The binder covers a patch of a DUF1330 domain-containing protein from Pseudomonadota where a helix leads through a loop into a strand and a further loop. This surface mixes charged and nonpolar side chains with exposed backbone. The binder is an antibody Fv, with residues numbered sequentially along each chain rather than by an antibody scheme. All structures and binding effects here are computed, not measured.

Target sequence: MAAYVVITREKTLDPAKLDEYKQVAPATFERHPVMMLASHGRKEVVEGPPIDEILILEFASYDEAIAWYRSPEYQAVSETRLQGGEYRIIITEGLTAM

Starting design: VH: EVQLVQSGAEVKKPGSSVKVSCKASGGNIRSYGLSWVRQAPGQGLEWMGAIFLGGDTANYAQKFQGRVTITADESTSTAYMELSSLRSEDTAVYYCARSKNFSLNFLYWGQGTLVTVSS VL: NFMLTQPHSVSESPGKTVTISCTRSSGSITPRYVQWYQQRPGSAPTTVIYEDDERPSGVPDRFSGSIDSSSNSASLTISGLKTEDEADYYCQSLDNAYHSAVFGGGTKLTVL

Predicted structure:
């Protein structure tokens, strides 16, 4: 089953740190294939607290999404991300693809 | 099917700039990395840089830092590579290439664009 | 930064097997994927191996890729060699520190 990682930036703290993070983050997917389903596009918060950005990632499985998030490669760059903003990240299993 | 179709050959003078386009079909340009690779006559392949539009970033080889700009237009599914301050050693065939996903594992290649820099 | 070293040329007879090596000069080859590209004269490159040993759709199974961590190298093996395999072959790997691609110098394969 495919799995999804929903990433929201709840608050922006340091745009320069986010730029630094963006330069290195793609490398973390090299052994964890991902599809970008939503990224940096048009958005509107129709209910609830405001957010500054949302991304939706698709992985081949829940275990692969978890393996990416917990990878040494991603964990090393995630510290820069957290200096740049406050986030909510949820990994969820999708429905069976037909 | 994935296809990468590049703009036509160009002849440029030293000191000028060139902008090569690569129209991509098959999949969303935000979902994968797209690279530019050049090949001078009789030489090997040389990576110039890549855009990860879905990650809001572009990465450049150190050799080209400051002279190359890679951009993309999602509405036309087209990537661009602009190389400035051209020299005769920039004469080459310029290829766009993309991966299956968000990586630098090139699966698909454009047909190439010959850029000739001569006075 | 690192280099990927390939032999300048290799040759072999039709029906035989050839192996093209790709040696990484510094850092370990193992944590990074290696790709192989074929380029016939006057044509754009095409991918014959990605992610160390995966073949794209349409690439015959006589093409295979492998990694030898003890020699810090990758290999492209072409069995049942055909005259249409005559081409230049490039390996490619990654420099994750800068998220950039590095190509080998290329190998000219001649099929006698």
């Amino acid at each position: 089953m495919a799995a999804y990682v929903v990433i929201t930036r709840e608050k922006t703290l340091d745009p320069a740190k986010l730029d630094e993070y963006k330069q290195v983050a793609p490398a973390t997917f090299e052994r964890h294939p991902v599809m970008m389903l939503a990224s940096h596009g048009r958005k509107e918060v129709v209910e609830g607290p405001p957010i500054d950005e949302i991304l939706i990632l698709e992985f081949a499985s829940y275990d692969e999404a978890i393996a990416w998030y917990r990878s040494p490669e991603y964990q090393a760059v995630s510290e820069t991300r957290l200096q740049g903003g406050e986030y909510r990240i949820i990994i969820t299993e999708g429905l069976t693809a037909m | 099917e994935v296809q990468l179709v590049q703009s036509g050959a160009e002849v440029k003078k030293p000191g000028s700039s060139v902008k090569v386009s690569c129209k991509a079909s098959g999949g969303n340009i935000r979902s994968y990395g797209l690279s530019w690779v050049r090949q001078a006559p009789g030489q090997g392949l040389e990576w110039m840089g890549a855009i990860f539009l879905g990650g809001d970033t572009a990465n450049y080889a150190q050799k080209f830092q400051g002279r190359v700009t890679i951009t993309a237009d999602e509405s036309t599914s087209t990537a661009y590579m602009e190389l400035s301050s051209l020299r005769s050693e920039d004469t080459a065939v310029y290829y766009c290439a993309r991966s299956k996903n968000f990586s630098l594992n090139f699966l698909y290649w454009g047909q190439g664009t010959l850029v000739t820099v001569s006075s | 930064n690192f280099m990927l070293t390939q032999p300048h040329s290799v040759s072999e007879s039709p029906g035989k097997t050839v192996t093209i090596s790709c040696t990484r000069s510094s850092g370990s080859i193992t944590p990074r994927y290696v790709q192989w590209y074929q380029q016939r004269p006057g044509s754009a490159p095409t991918t014959v191996i990605y992610e160390d040993d995966e073949r794209p759709s349409g690439v015959p199974d006589r093409f295979s890729g492998s990694i030898d961590s003890s020699s810090n190298s990758a290999s492209l093996t072409i069995s049942g060699l055909k005259t249409e395999d005559e081409a230049d072959y490039y390996c490619q790997s990654l420099d994750n520190a800068y998220h950039s691609a590095v190509f080998g110098g290329g190998t000219k394969l001649t099929v006698l």

Heavy-chain Arg30 and Ser31 hydrogen-bond to the backbone of target Ser39 and Met36, respectively, while heavy-chain Phe52 rests against target Pro26. True or false: lysine in place of Arg30, tryptophan in place of Ser31 and valine in place of Phe52 would together boost predicted affinity?

False; predicted affinity falls steeply, and the starting design stays. The mutant cannot be placed reliably on the target, so its contacts are unknown, and no single mutation can be blamed.

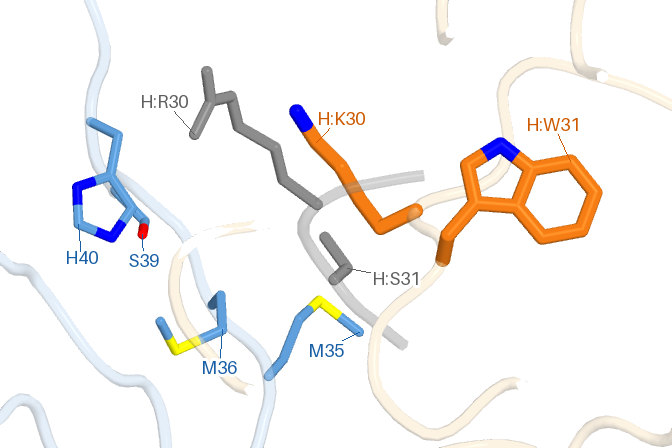
Lysine in place of heavy-chain Arg30 and tryptophan in place of Ser31, with old side chains gray, new ones orange, and target Met35, Met36, Ser39 and His40 blue. Only one of the repeated predictions is pictured each time, with dashes for its possible hydrogen bonds; some don't hold up in repeat predictions, and the text doesn't count them.

Heavy-chain Lys100, in CDR-H3, only grazes target Met35. Should I expect tyrosine in place of Lys100 to leave binding intact, or change it?

Change it, much for the worse, according to the prediction. No dependable complex emerges, and so faint an original contact does not explain so large a loss.

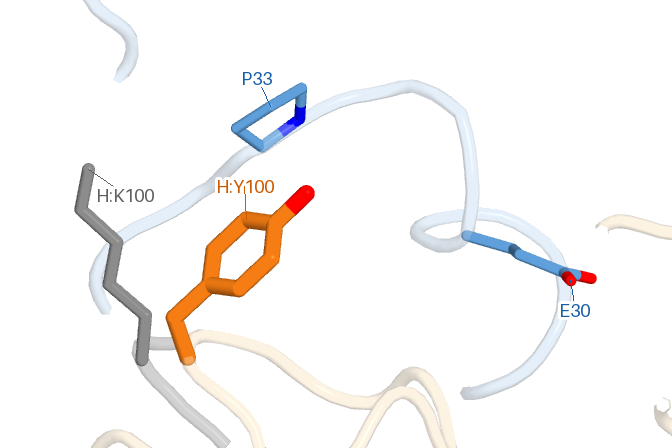
Tyrosine in place of heavy-chain Lys100, with target Glu30 and Pro33.

I'm curious about isoleucine in place of heavy-chain Ser31, the CDR-H1 residue that bonds to the backbone of target Met36. Is the target predicted to be held more firmly?

No, far less firmly, and the modelled placement is uncertain. Isoleucine's branched, nonpolar side chain cannot form a hydrogen bond, so it probably leaves that backbone without a partner.

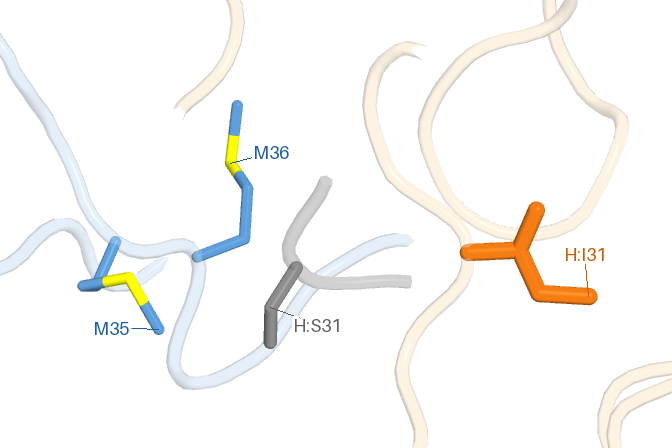
Isoleucine in place of heavy-chain Ser31, laid onto the earlier design's pose beside target Met35 and Met36.

Light-chain His99, in CDR-L3, lies against target Pro26, Ala27 and Glu30 and hydrogen-bonds to that glutamate. Does glutamine in place of His99 strengthen the binder's modelled hold?

No, predicted binding gets much weaker, with no clear arrangement of the complex. Glutamine can still make hydrogen bonds, but its flexible chain may be a poor substitute for a flat ring against the helix.

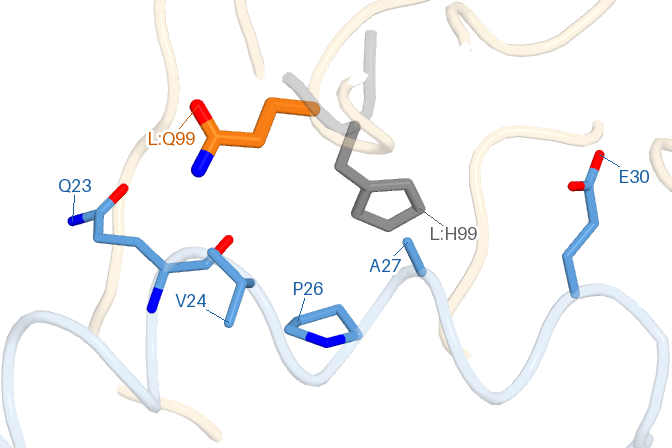
Glutamine in place of light-chain His99, with target Gln23, Pro26, Ala27 and Glu30.

Heavy-chain Gly54, in CDR-H2, hydrogen-bonds through its backbone to target Ser39. Is histidine in place of Gly54 likely to strengthen predicted binding?

No, it is computed to weaken it greatly, and the new contacts cannot be trusted. Having no side chain, glycine may let the loop approach closely or bend in a way other residues resist.

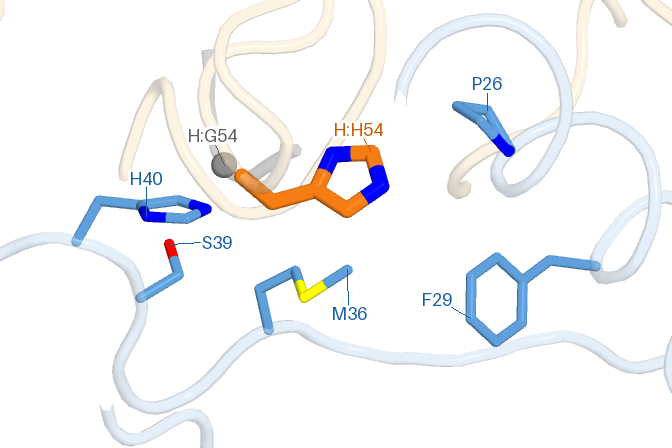
Histidine in place of heavy-chain Gly54, laid onto the earlier design's pose near target Phe29, Met36 and Ser39.

True or false: tyrosine in place of heavy-chain Gly54, at the same backbone link to target Ser39, would raise computed affinity?

False; computed affinity drops sharply, again without a credible structure. A similar result from a different ring suggests a problem of space or loop shape.

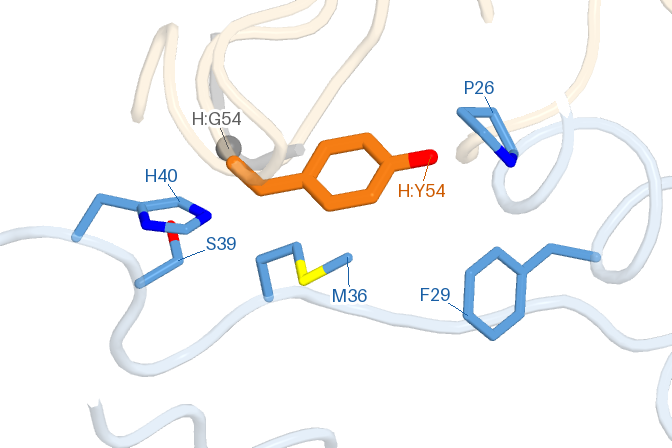
Tyrosine in place of heavy-chain Gly54, laid onto the earlier design's pose near target Pro26, Ser39 and His40.

Light-chain Leu94, in CDR-L3, leans on target Glu30. Should I expect lysine in place of Leu94 to preserve binding, or alter it?

Alter it: predicted binding is far worse, and the starting design remains the best design so far. Lysine could in principle pair with the glutamate, but no reliable model supports that. The cost of partly burying a charge may outweigh any attraction.

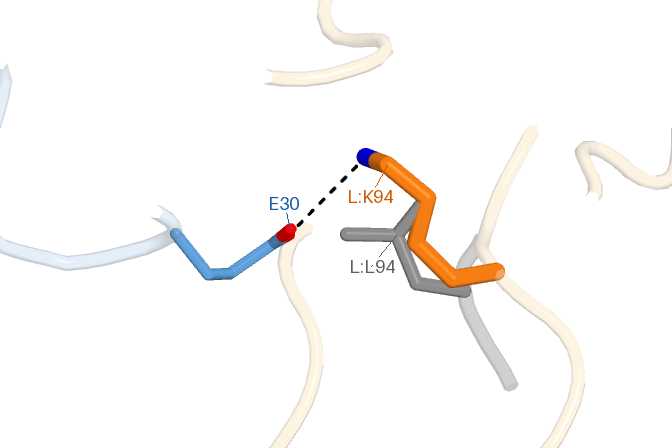
Lysine in place of light-chain Leu94, with target Glu30.

I would appreciate your insight on asparagine in place of heavy-chain Ser31, whose partner is the backbone of target Met36. Is this mutant expected to bind more firmly than the best design so far?

Yes, far more firmly in the prediction, and the mutation is carried forward. Asn31 keeps the hydrogen bond and also settles against target Met35 and Met36. Its amide plausibly satisfies the backbone while reaching more surface than serine can. Elsewhere, heavy-chain Asn59 meets target Gln23, and light-chain Arg32 gains a salt bridge to target Glu30. Heavy-chain Thr57 loses its hydrogen bond to Gln23, and light-chain Leu94 eases away from Glu30.

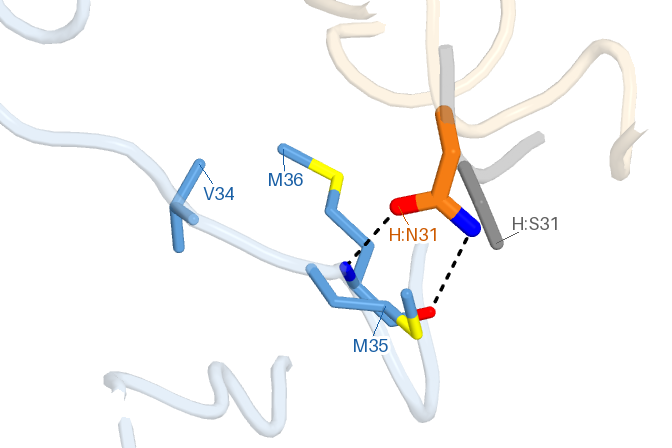
Asparagine in place of heavy-chain Ser31, with target Val34, Met35 and Met36.

Heavy-chain Thr57, in CDR-H2, sits against target Lys22. Does tryptophan in place of Thr57 tighten the predicted grip?

No, computed binding becomes much weaker, and the binder's position is unresolved. The large indole ring may not fit where a small threonine meets the helix.

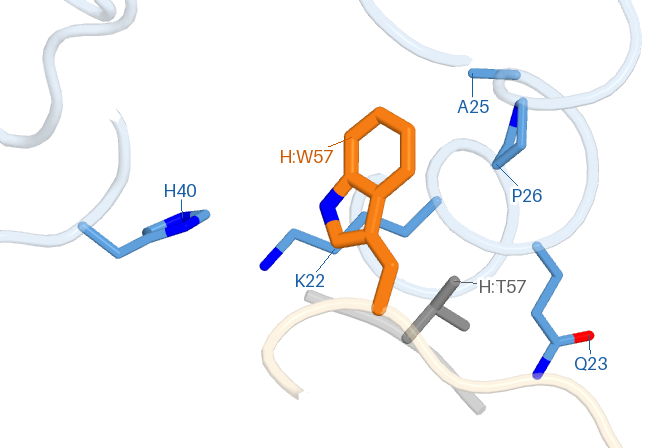
Tryptophan in place of heavy-chain Thr57, with target Lys22, Gln23, Pro26 and His40.

Heavy-chain Phe102, in CDR-H3, nestles among the nonpolar target residues Pro26, Phe29, Val34 and Met36. Is tyrosine in place of Phe102 likely to improve modelled binding?

No, on its own it is predicted to weaken binding severely. The added hydroxyl may be awkward to accommodate as this particular design sits, but there is no trustworthy structure to confirm that.

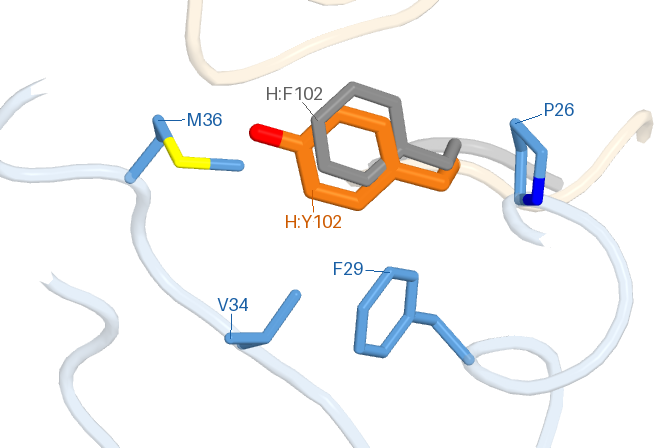
Tyrosine in place of heavy-chain Phe102, with target Pro26, Phe29, Val34 and Met36.

Heavy-chain Asn31 touches target Met35 and bonds to the Met36 backbone, heavy-chain Gly54 bonds to target Ser39, and light-chain Leu94 brushes target Glu30. True or false: leucine in place of both Asn31 and Gly54, with methionine in place of Leu94, would boost expected affinity?

False; expected affinity goes far down, and no convincing complex forms in the model. Losing the amide and replacing the glycine are both plausible causes, but this mutant cannot separate the mutations' effects.

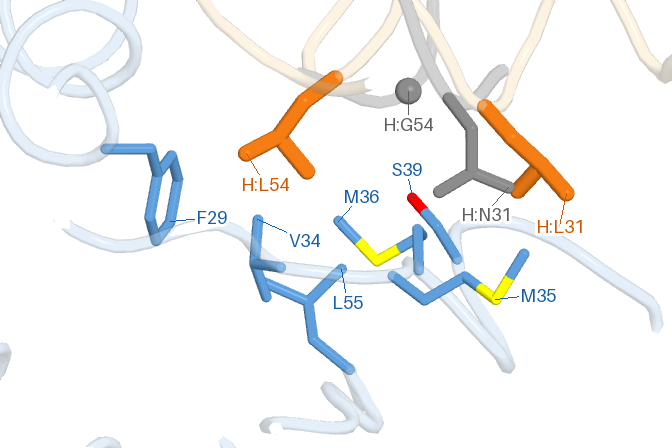
Leucine in place of heavy-chain Gly54 and Asn31, with target Phe29, Met35, Met36 and Ser39.

Heavy-chain Phe102 occupies the nonpolar patch, light-chain Pro31 bonds through its backbone to target Arg31, and light-chain Ala97 skims target Val24. Should I expect tyrosine in place of Phe102, with serine in place of both Pro31 and Ala97, to leave binding intact, or change it?

Change it, for the better in the prediction, and all three mutations are kept. Heavy-chain Tyr102 retains target Pro26, Phe29 and Met36 but gives up Val34. In the light chain, Ser31 lightly touches target Glu30 and Arg31, Ser97 has no lasting contact, and Arg32 now presses against target Glu30.

Since the tyrosine alone fares badly, one or both serines apparently change its context, perhaps by letting the light-chain loops settle differently. The contacts do not reveal how.

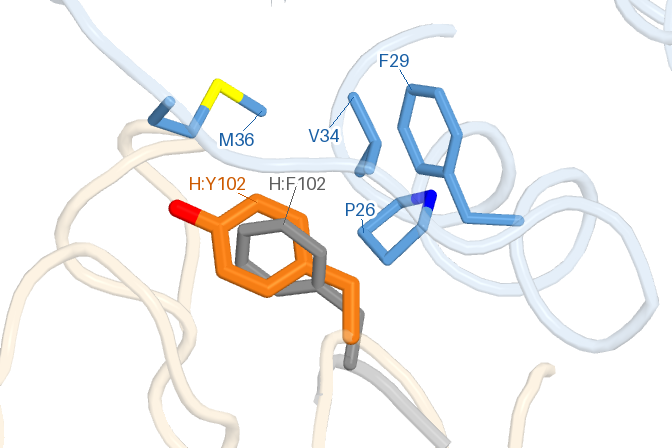
Tyrosine in place of heavy-chain Phe102 in the combined mutant, with target Pro26, Phe29, Val34 and Met36.

Light-chain Tyr98, in CDR-L3, makes no consistent contact with the target. I'm curious: does glycine in place of Tyr98 leave the target bound more firmly in the model?

Yes, predicted binding is firmer, and this becomes the best design so far. Gly98 just reaches target Gln23 and Ala27, and neighbouring light-chain His99 gains a hydrogen bond to Gln23. Light-chain Arg32 loses its salt bridge and packing with target Glu30, along with a hydrogen bond to the Ala27 backbone. A smaller, more flexible residue may let CDR-L3 fit the helix well enough to offset those losses.

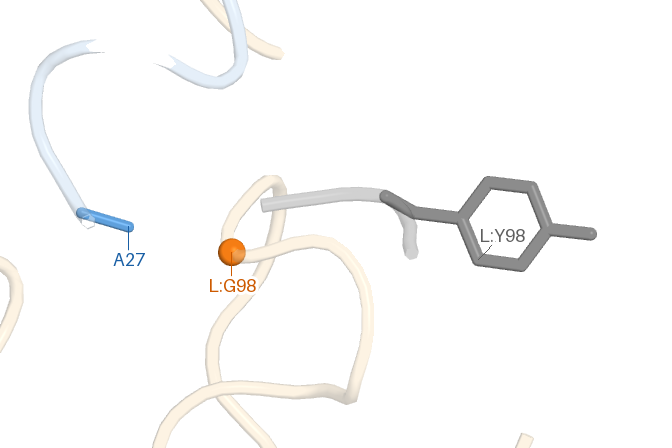
Glycine in place of light-chain Tyr98, with the old binder laid onto the new pose beside target Ala27.

Heavy-chain Thr57 now lies against target Lys22 and Gln23. Does glutamate in place of Thr57 strengthen the computed hold?

No, predicted binding is far weaker despite the nearby lysine, and the geometry is uncertain. Heavy-chain Asp56 already pairs with that lysine, so a second acid may add repulsion. Taken with tryptophan, the result suggests that this position prefers a compact side chain.

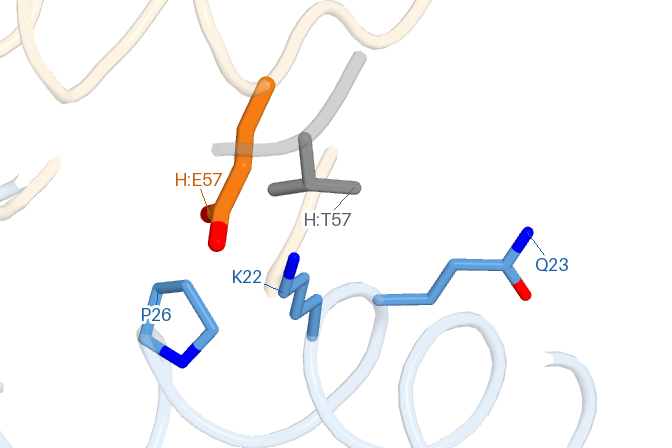
Glutamate in place of heavy-chain Thr57, with target Lys22, Gln23 and Pro26.

In the heavy chain, Gly54 bonds to target Ser39, Asp56 forms a salt bridge with target Lys22 and touches His40, and Ser103 scarcely meets target Glu30. Is alanine in place of Gly54, with glycine in place of Asp56 and phenylalanine in place of Ser103, likely to strengthen predicted binding?

No, it is expected to weaken it greatly, and no contacts can be assigned with confidence. Removing the salt bridge, constraining the loop or adding bulk could each contribute.

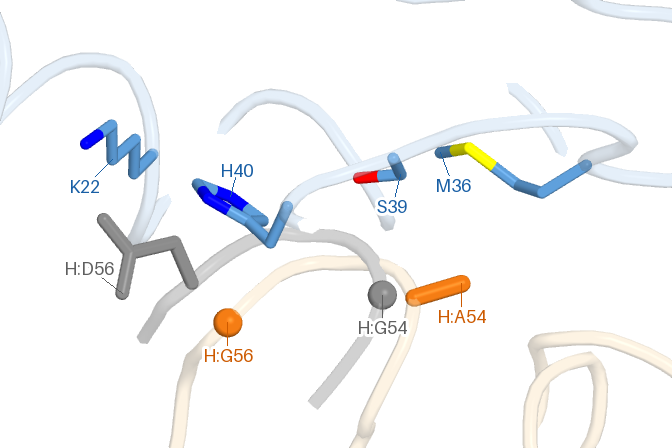
Alanine in place of heavy-chain Gly54 and glycine in place of Asp56, with target Lys22, Met36, Ser39 and His40.

Heavy-chain Arg30 still hydrogen-bonds to the backbone of target Ser39. True or false: aspartate in place of Arg30 would increase modelled affinity?

False; modelled affinity falls a long way. Asp30 has no persistent target contact, and new packing of heavy-chain Ser103 against target Glu30 does not compensate. Aspartate is probably too short, and it cannot donate a side-chain hydrogen bond as arginine does.

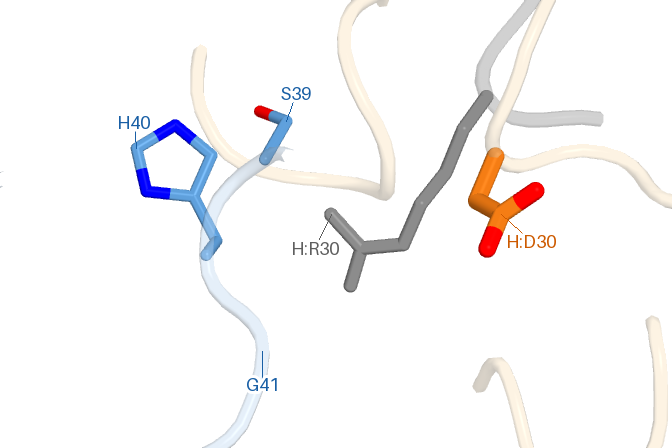
Aspartate in place of heavy-chain Arg30, with target Ser39, His40 and Gly41.

The best design overall carries heavy-chain Asn31 and Tyr102 with light-chain Ser31, Ser97 and Gly98. It is predicted to bind far better than the starting design, and its interface is modelled with confidence.

Final design: VH: EVQLVQSGAEVKKPGSSVKVSCKASGGNIRNYGLSWVRQAPGQGLEWMGAIFLGGDTANYAQKFQGRVTITADESTSTAYMELSSLRSEDTAVYYCARSKNYSLNFLYWGQGTLVTVSS VL: NFMLTQPHSVSESPGKTVTISCTRSSGSITSRYVQWYQQRPGSAPTTVIYEDDERPSGVPDRFSGSIDSSSNSASLTISGLKTEDEADYYCQSLDNSGHSAVFGGGTKLTVL

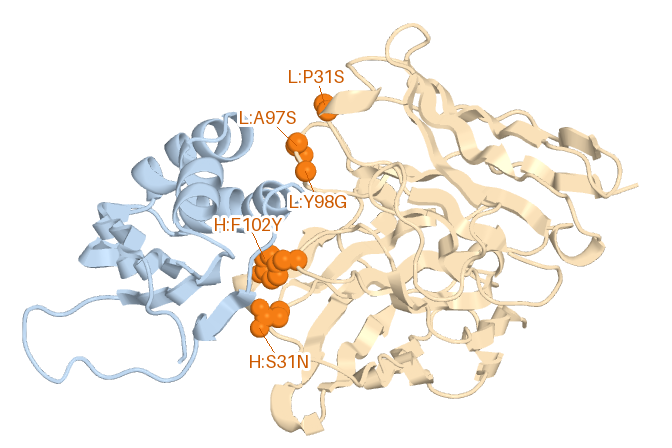
The whole final complex, with the target pale blue, the binder pale orange and side chains that differ from the start as orange spheres.

Along the target's strand and the loop after it, the predictions favor precise hydrogen bonding by the heavy chain. Asparagine at position 31, the clearest single gain, bonds to the backbone of target Met36 while touching both methionines. A long donor, Arg30, reaches the backbone of target Ser39, and Gly54 engages that serine through its own backbone.

Around the target's helix, they favor heavy-chain aromatic rings: Phe52 on Pro26, and position 102 on Pro26, Phe29 and Met36, with tyrosine favored only alongside the light-chain serine mutations. Heavy-chain Asp56 supplies an acid for target Lys22, while compact, polar Thr57 and Asn59 meet target Gln23. In the light chain, Tyr33 covers target Glu30 and Arg31, nonpolar Leu94 meets target Ala27, and His99 bonds to target Gln23 beside a flexible Gly98.

In the heavy chain, the predictions argue against a nonpolar residue at 31, bulk at 54 or 57, acids at 30 or 57, and tyrosine at 100. In the light chain, they disfavor lysine at 94 and glutamine at 99. An opposite charge nearby on this target is not reason enough to add a charged side chain.